Mutating a minibinder against the K(+)/H(+) antiporter subunit KhtT

Target, KhtT from Sphingobacteriaceae (possibly a single domain of it): MSIVRESDLIGIGKKYQIETDAGDSMVVVIHDDGRRELYRYDVEENESRCVMTLTDEESRQVAGIIGGLSYKPKALETIEVALDDLIIEWYKVVGTDVSCNKTIGELAVRKNTGASIIAGIRDTDTVINPGPDYEISPGTTLVIAGKRSNIKALKEILH

Starting minibinder: NEEEEEIEILKKIVEKLEKRVKEPSPLIEQALKILIMFAIKVGHKELLEKAIKVYSKFKKANQ

Here is the predicted structure of the unmutated complex.
């Protein structure tokens, strides 16, 4: 049985220390701004090492994968190519997204976000450079491109 | 205008992808194919030439 210890980090967030049945120890710091920092505690050296930082969105994806709640995102779910400050991402629209049954024009994607939707992919077709009348539906994969901040803004209006 | 800004961003994306052509990534391949088709549809010769060049380098590197 694993042991989980929680403590408050005043002015920062919360810290969780997890000891697994395999003898591993992990520290997770959840910051008030939504950032997650992951440390592995090396018992032999008595120090934490190996840091990975996740955004709130990345941590939710990881939690779903690890917890088996997001059983198997298909190859097109949450897929990106990061190019320094630029991203191409494959964003899969699900039925709970607020963008469902809206058009690209209704969302005013480039005006509101600065990002571009360069393709819409469905089981039966791919539409390149979809126009403002393109309807976003469940199961559509939008290929989106832009700066990281633009992509973040676009995903906020899609989700 | 907004269309020219979009094209400039996509050209920069193609330039950055050129630095990663040795990675055998299906995502990079799909991105390059989409960028080629985009350039054809909008009729932008420079973007098309850049994307085709990078795609050719990708295919050579990952044969």
């Amino acid at each position: 049985m694993s042991i989980v210890r929680e403590s408050d980090l005043i002015g920062i967030g919360k810290k969780y220390q997890i000891e697994t049945d395999a003898g591993d120890s992990m520290v997770v710091v959840i910051h008030d701004d939504g950032r997650r920092e992951l440390y592995r505690y090396d018992v032999e050296e008595n120090e934490s090492r190996c840091v990975m930082t996740l955004t709130d969105e990345e941590s939710r994806q990881v939690a779903g994968i690890i917890g088996g709640l997001s059983y198997k995102p298909k190859a097109l779910e949450t897929i990106e190519v990061a190019l320094d400050d630029l991203i191409i991402e494959w964003y899969k629209v699900v039925g709970t997204d607020v963008s469902c049954n809206k058009t690209i024009g209704e969302l005013a994607v480039r005006k509101n976000t600065g990002a571009s939707i360069i393709a819409g992919i469905r089981d039966t077709d791919t539409v390149i450079n979809p126009g403002p009348d393109y309807e976003i539906s469940p199961g559509t994969t939008l290929v989106i491109a832009g700066k990281r901040s633009n992509i973040k803004a676009l995903k906020e209006i899609l989700h | 205008n907004e269309e020219e800004e979009e094209i400039e961003i996509l050209k920069k994306i193609v330039e950055k992808l050129e630095k990663r052509v040795k990675e055998p990534s299906p995502l990079i391949e799909q991105a390059l194919k989409i960028l080629i088709m985009f350039a054809i549809k909008v009729g932008h010769k420079e973007l098309l030439e850049k994307a085709i060049k990078v795609y050719s380098k990708f295919k050579k590197a990952n044969q």

All structures here were computer-generated, and every effect on binding was predicted from them rather than measured.

1. The first design carried E6A/I9D/I28W, a predicted regression from the starting binder. The mutations removed a charge and added another in helix 1, and put a bulky ring in helix 2. Neither sequence could be placed reliably on the target, so contacts offered no explanation. The starting binder remained the best design so far.

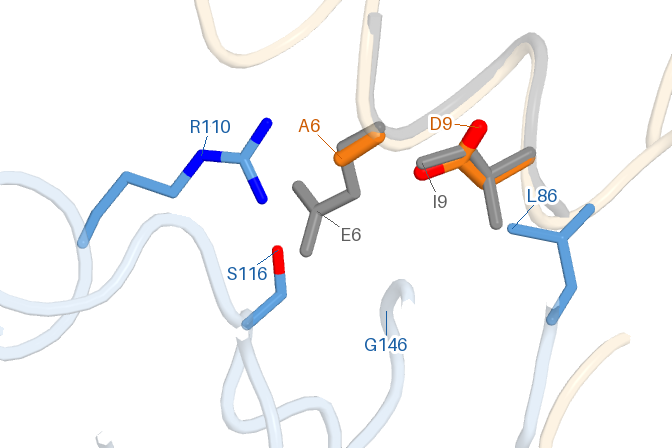
E6A and I9D near target Leu86, Arg110, Ser116 and Gly146, with the old binder overlaid on the new pose, old side chains in gray, new ones in orange and target residues in blue. The close-ups each come from a single predicted structure, whose polar contacts are dashed; a bond that most other predictions lack is treated as absent in the text.

2. Modeled next was K12I/M37A/F38Y, which appeared to leave binding about the same. Helix 1 traded a lysine for a hydrophobic residue, while helix 2 lost most of one side chain and gained a hydroxyl on its neighbor. With the binder's placement still uncertain, this said little about what those positions preferred. The mutations were not kept.

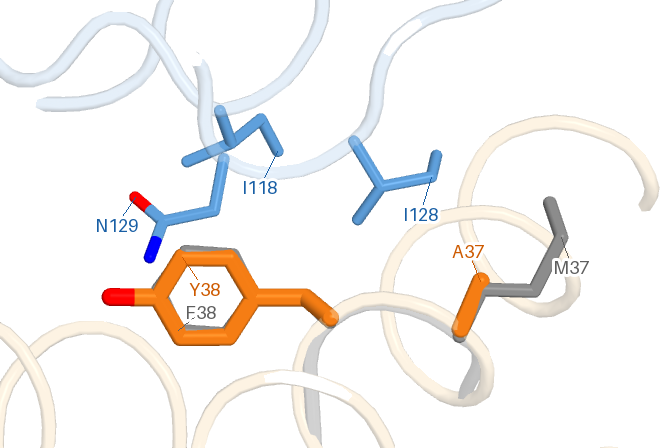
F38Y and M37A with target Ile118, Ile128 and Asn129.

3. Per the model, E3N/I34V probably impaired recognition of the target. It neutralized a charge in helix 1 and shortened a hydrophobic side chain in helix 2. Again there was no trustworthy interface from which to read a cause, and the starting sequence stayed in place.

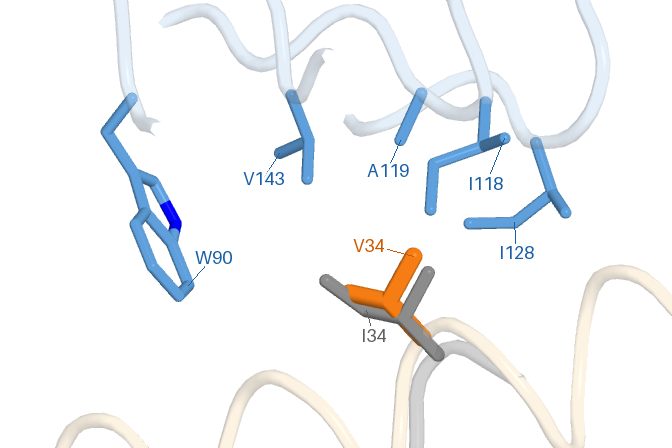
I34V with target Trp90, Ile118, Ala119, Ile128 and Val143.

4. Predicted binding after E3R/I13M improved, and the binder now took up a defined position. Both mutations lay in helix 1. Arg3 only grazed target Asn129, but Met13 nestled against target Leu83, Leu86, Ile88, Ala145 and Gly146. Methionine is longer and more flexible than isoleucine, which may have let it fit this hydrophobic patch, although its effect was not separated from that of Arg3. This became the best design so far.

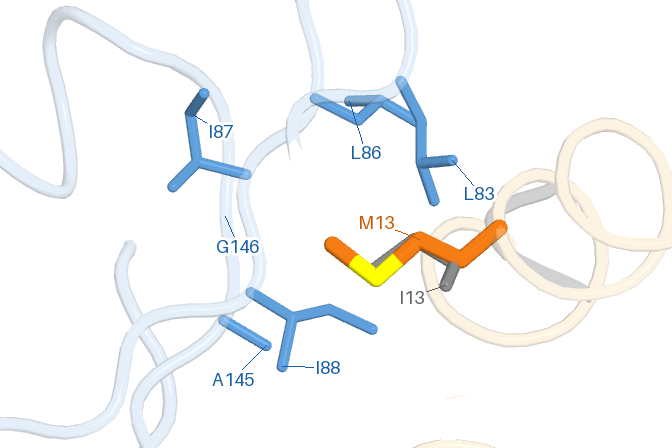
I13M with target Leu83, Leu86, Ile88, Ala145 and Gly146.

5. Carrying K16F/Q30M/A31Y, the modeled complex appeared far less stable than with the best design so far. Binder Lys16 had lain against target Leu83 and Leu86 and formed a salt bridge with Asp84. In helix 2, Gln30 had hydrogen-bonded to target Trp90, and Ala31 had sat against the same residue. The mutant had no reliable placement. Lost polar contacts or crowding by the tyrosine could have been responsible, and all three mutations were dropped.

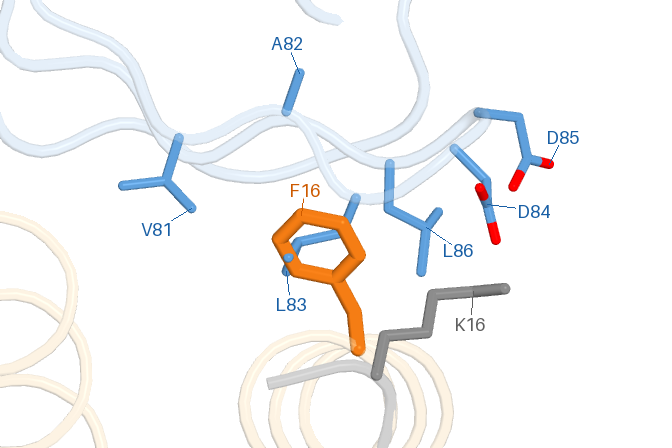
K16F overlaid on the earlier design's pose, with target Leu83, Asp84, Asp85 and Leu86.

6. Predicted affinity after K12E/K16R/M37L improved greatly. Arg16 kept the lysine's contacts with target Leu83 and Leu86, made its salt bridge to Asp85 instead of Asp84, and added a hydrogen bond to the Leu83 backbone. Arginine plausibly suited this spot by combining a hydrophobic stem with a charged tip rich in hydrogen-bond donors. Glu12 rested on target Leu86, which Lys12 had only brushed, and Leu37 retained the methionine's contact with target Ile128. Binder Arg20 lost its contact with Leu83. The three mutations shared the credit and were carried forward.

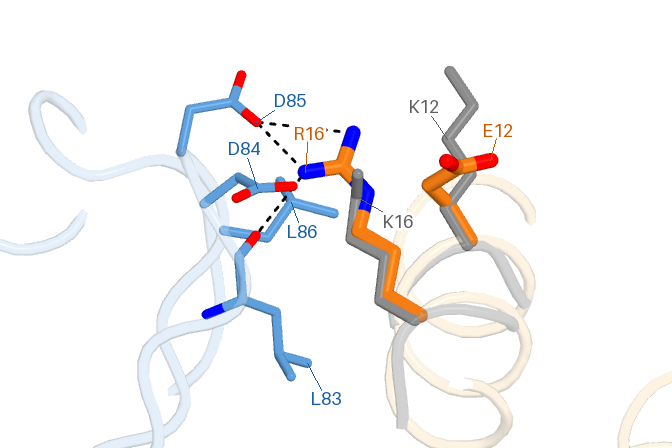
K16R and K12E with target Leu83, Asp84, Asp85 and Leu86.

7. The next design introduced K22H/Y55L, a predicted improvement on the best design so far. Position 22 lay in a binder loop and position 55 in helix 3, and neither touched the target consistently before or after. Contacts therefore did not explain the gain, which may have come through the binder's own fold. Both mutations were kept.

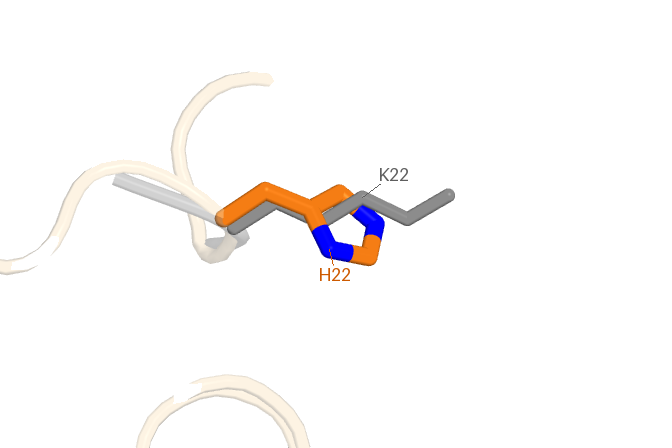
K22H, with no target residue near enough to be drawn.

8. Modeled in this case was I7V/I40K, which appeared to enhance binding. A side chain in helix 1 became smaller, and a hydrophobic one in helix 2 became charged. Neither position made lasting contact with the target in either form, so any benefit was presumably indirect. This became the best design so far.

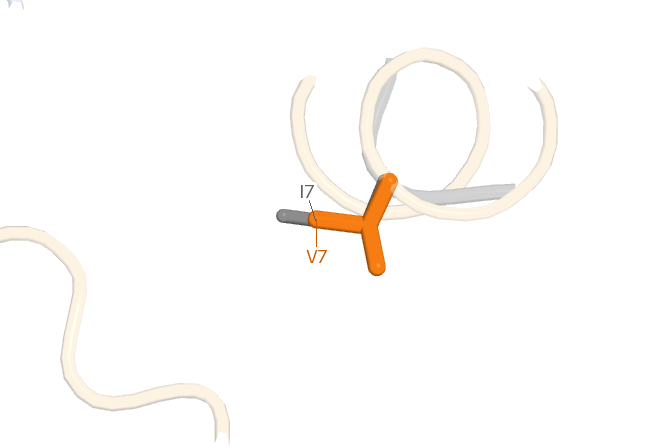
I7V, with no target residue near enough to be drawn.

9. According to the model, E12R/Q30M probably weakened recognition severely. Where Glu12 had rested on target Leu86, Arg12 brought a positive charge close to target Lys147, a likely source of repulsion. Met30 still touched target Trp90 but could not reproduce the glutamine's hydrogen bond. Binder Leu27 also left Trp90, and Lys41 lost its hydrogen bond to the backbone of target Ile128. A new hydrogen bond from Arg3 to target Asn129 evidently did not compensate, and the design was set aside.

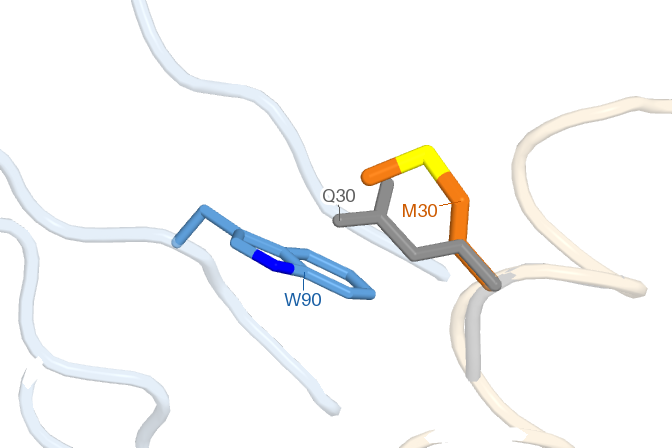
Q30M with target Trp90, the old binder overlaid on the new pose.

10. Binding after L17K/L37K was predicted to fall sharply. Leu17 in helix 1 had covered target Leu83, and Leu37 in helix 2 had covered target Ile128. With lysines there, the model could no longer settle on a binding position. Holding a charge against a hydrophobic surface is costly, which could account for the result at either site. Both leucines stayed.

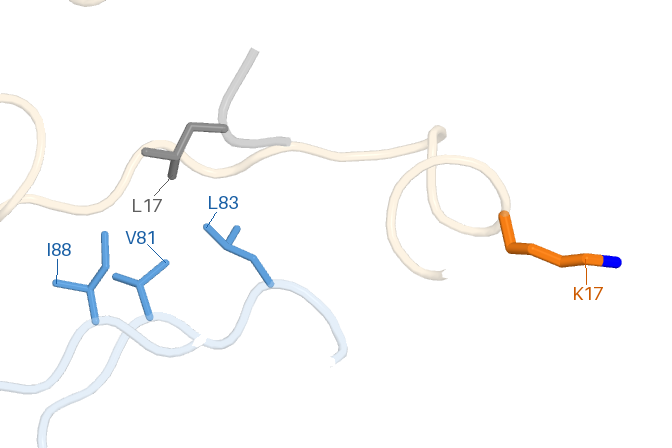
L17K overlaid on the earlier design's pose, with target Val81, Leu83 and Ile88.

11. With E2A/F38M, the computed complex appeared far less stable than with the best design so far. Binder Glu2 had leaned against Arg110 in a target helix, and Phe38 against target Ile118 and Asn129. Alanine lacks glutamate's reach and charge, while methionine lacks phenylalanine's broad, rigid face. Either loss might explain why the mutant's placement became uncertain. Neither mutation was kept.

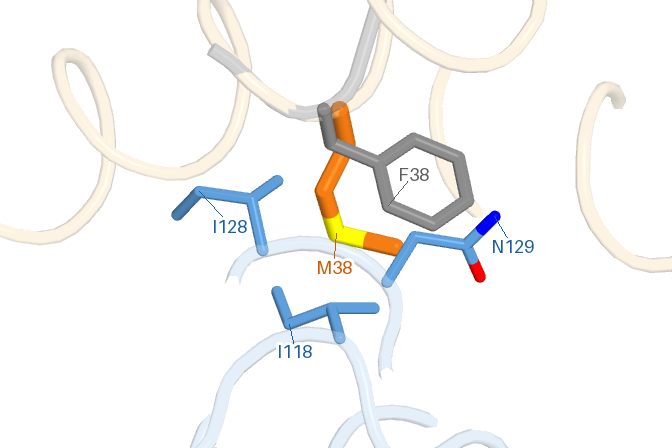
F38M overlaid on the earlier design's pose, with target Ile118, Ile128 and Asn129.

12. Expected affinity after E6D/R16L was reduced. The shorter Asp6 preserved the hydrogen bond to target Ser116 but not the glutamate's snug contact with it. Leu16 still met target Leu83, yet gave up the backbone hydrogen bond, the Asp85 salt bridge and the contact with Leu86. Binder Gln30 lost its hydrogen bond to target Trp90, while Ile34 gained contact with Trp90 and Phe38 with target Ile128. As with the earlier phenylalanine, the result suggested that hydrophobicity alone was insufficient at position 16. The design was not adopted.

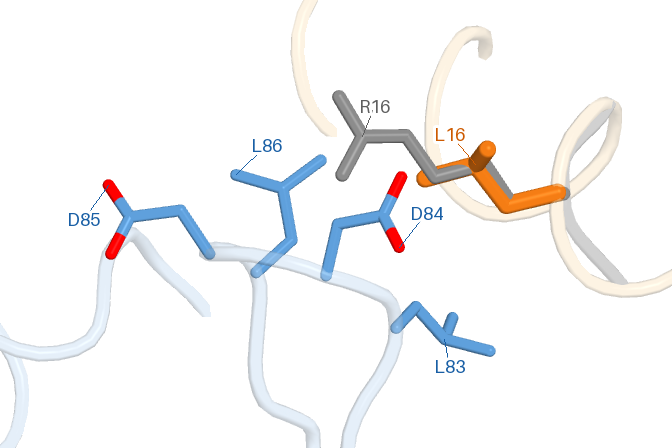
R16L with target Leu83, Asp84, Asp85 and Leu86.

13. Then came L10F/Q30F, a large predicted regression from the best design so far. Leu10 in helix 1 had only skimmed target Ile118 and Ala145, whereas Phe10 pressed against Ser116 and Ile118. Phe30 touched target Trp90 without a hydrogen bond. Binder Glu2 lost target Arg110 and Ile34 lost target Val143, hinting that the larger rings had shifted the fit. Every replacement of Gln30 had accompanied a large predicted loss, though always alongside other mutations. This pair was discarded.

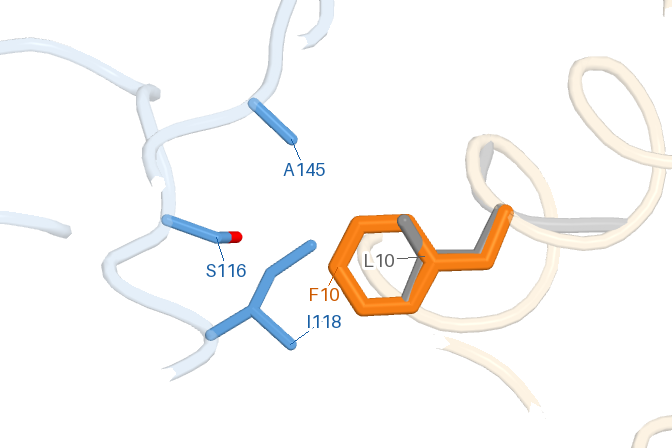
L10F with target Ser116, Ile118 and Ala145, the old binder overlaid on the new pose.

14. The model was next given F38L/K41T, which appeared to impair binding greatly. In helix 2, Phe38 had contacted target Ile118 and Asn129, while Lys41 had lain along target Ile128 and hydrogen-bonded to its backbone. The mutant could not be positioned with any certainty. Leucine offers less surface than phenylalanine, and threonine was probably too short to reach that backbone. Both original residues were retained.

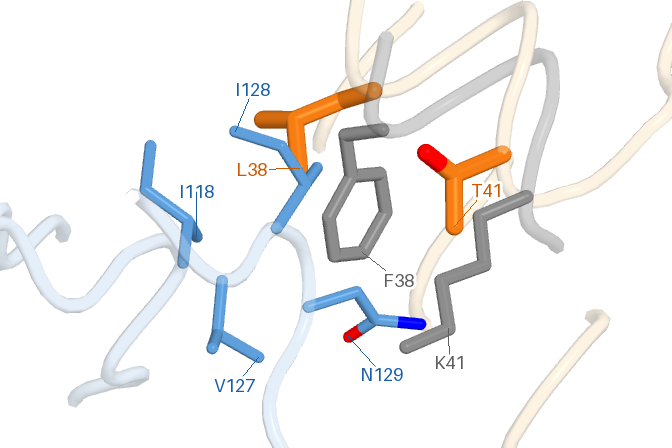
F38L and K41T with target Ile118, Val127, Ile128 and Asn129.

15. Per the model, I9T/I36V probably left recognition about the same. Thr9 in helix 1 made only glancing contact with target Leu86, as Ile9 had, and position 36 in helix 2 had no consistent target contact with either residue. These peripheral positions seemed to tolerate modest changes. The best design so far was unchanged.

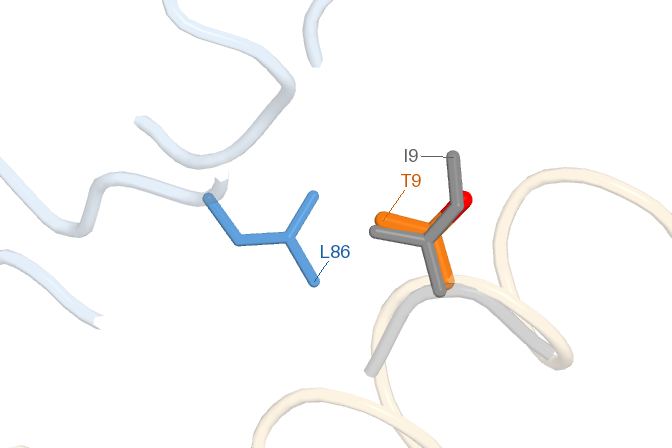
I9T with target Leu86.

16. Predicted binding after L10T/L35F declined. Phe35 in helix 2 made firm contact with target Ile88 and Ile118, which Leu35 had only brushed, but Thr10 lost the leucine's light touch on Ile118 and Ala145. Binder Ile9 gained firmer contact with target Leu86, and Lys41 a hydrogen bond to the backbone of target Asn129. Against that, Glu6 lost its hydrogen bond to target Ser116, Met13 its contact with Gly146, and Phe38 its contact with Ile118. The new contacts seemed to come at the expense of established ones, and the mutations were not kept.

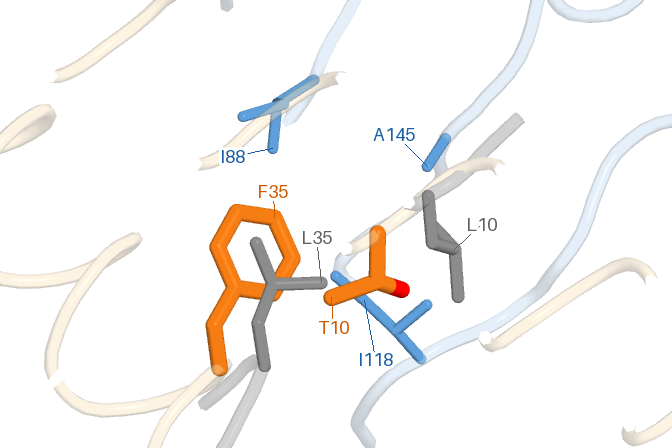
L35F and L10T with target Ile88, Ile118 and Ala145.

The best design overall was design 8, carrying E3R/I7V/K12E/I13M/K16R/K22H/M37L/I40K/Y55L relative to the start. It was predicted to bind far better than the starting binder, with a confidently modeled interface.

Final sequence: NEREEEVEILKEMVERLEKRVHEPSPLIEQALKILILFAKKVGHKELLEKAIKVLSKFKKANQ

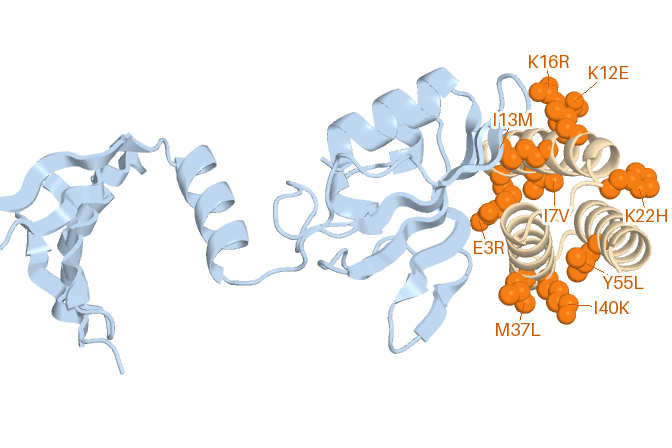
The whole final complex, with the target in pale blue, the binder in pale orange and side chains that differ from the start as orange spheres.

The predictions favored a binder whose first two helices covered the target's hydrophobic strands, with polar contacts around them. Because mutations always came in groups, the preferences at single positions remain inferences.

In helix 1, the favored arrangement had a flexible hydrophobic Met13 against target Leu83, Leu86, Ile88, Ala145 and Gly146, with Leu17 also covering Leu83. Position 16 favored a long, positive side chain, with arginine reaching target Asp85 and the Leu83 backbone. Arg20 lay against target Leu83 in the final model and hydrogen-bonded to the Ala82 backbone. Glutamates at positions 2, 6 and 12 met target Arg110, Ser116 and Leu86, respectively.

In helix 2, the predictions favored hydrophobic Leu27 against target Ile79 and Trp90, Ile34 against Ile118 and Val143, Leu37 against Ile128, and aromatic Phe38 against Ile118 and Asn129. Gln30 supplied a hydrogen bond to target Trp90, and the long Lys41 supplied one to the backbone of target Ile128.

The predictions argued against positive charge at position 12, near target Lys147, and against charges at 17 and 37. They also disfavored purely hydrophobic residues at 16 and 30, shorter side chains at 2, 6, 38 and 41, and added rings at 10, 31 and 35, even where a ring made new contacts of its own.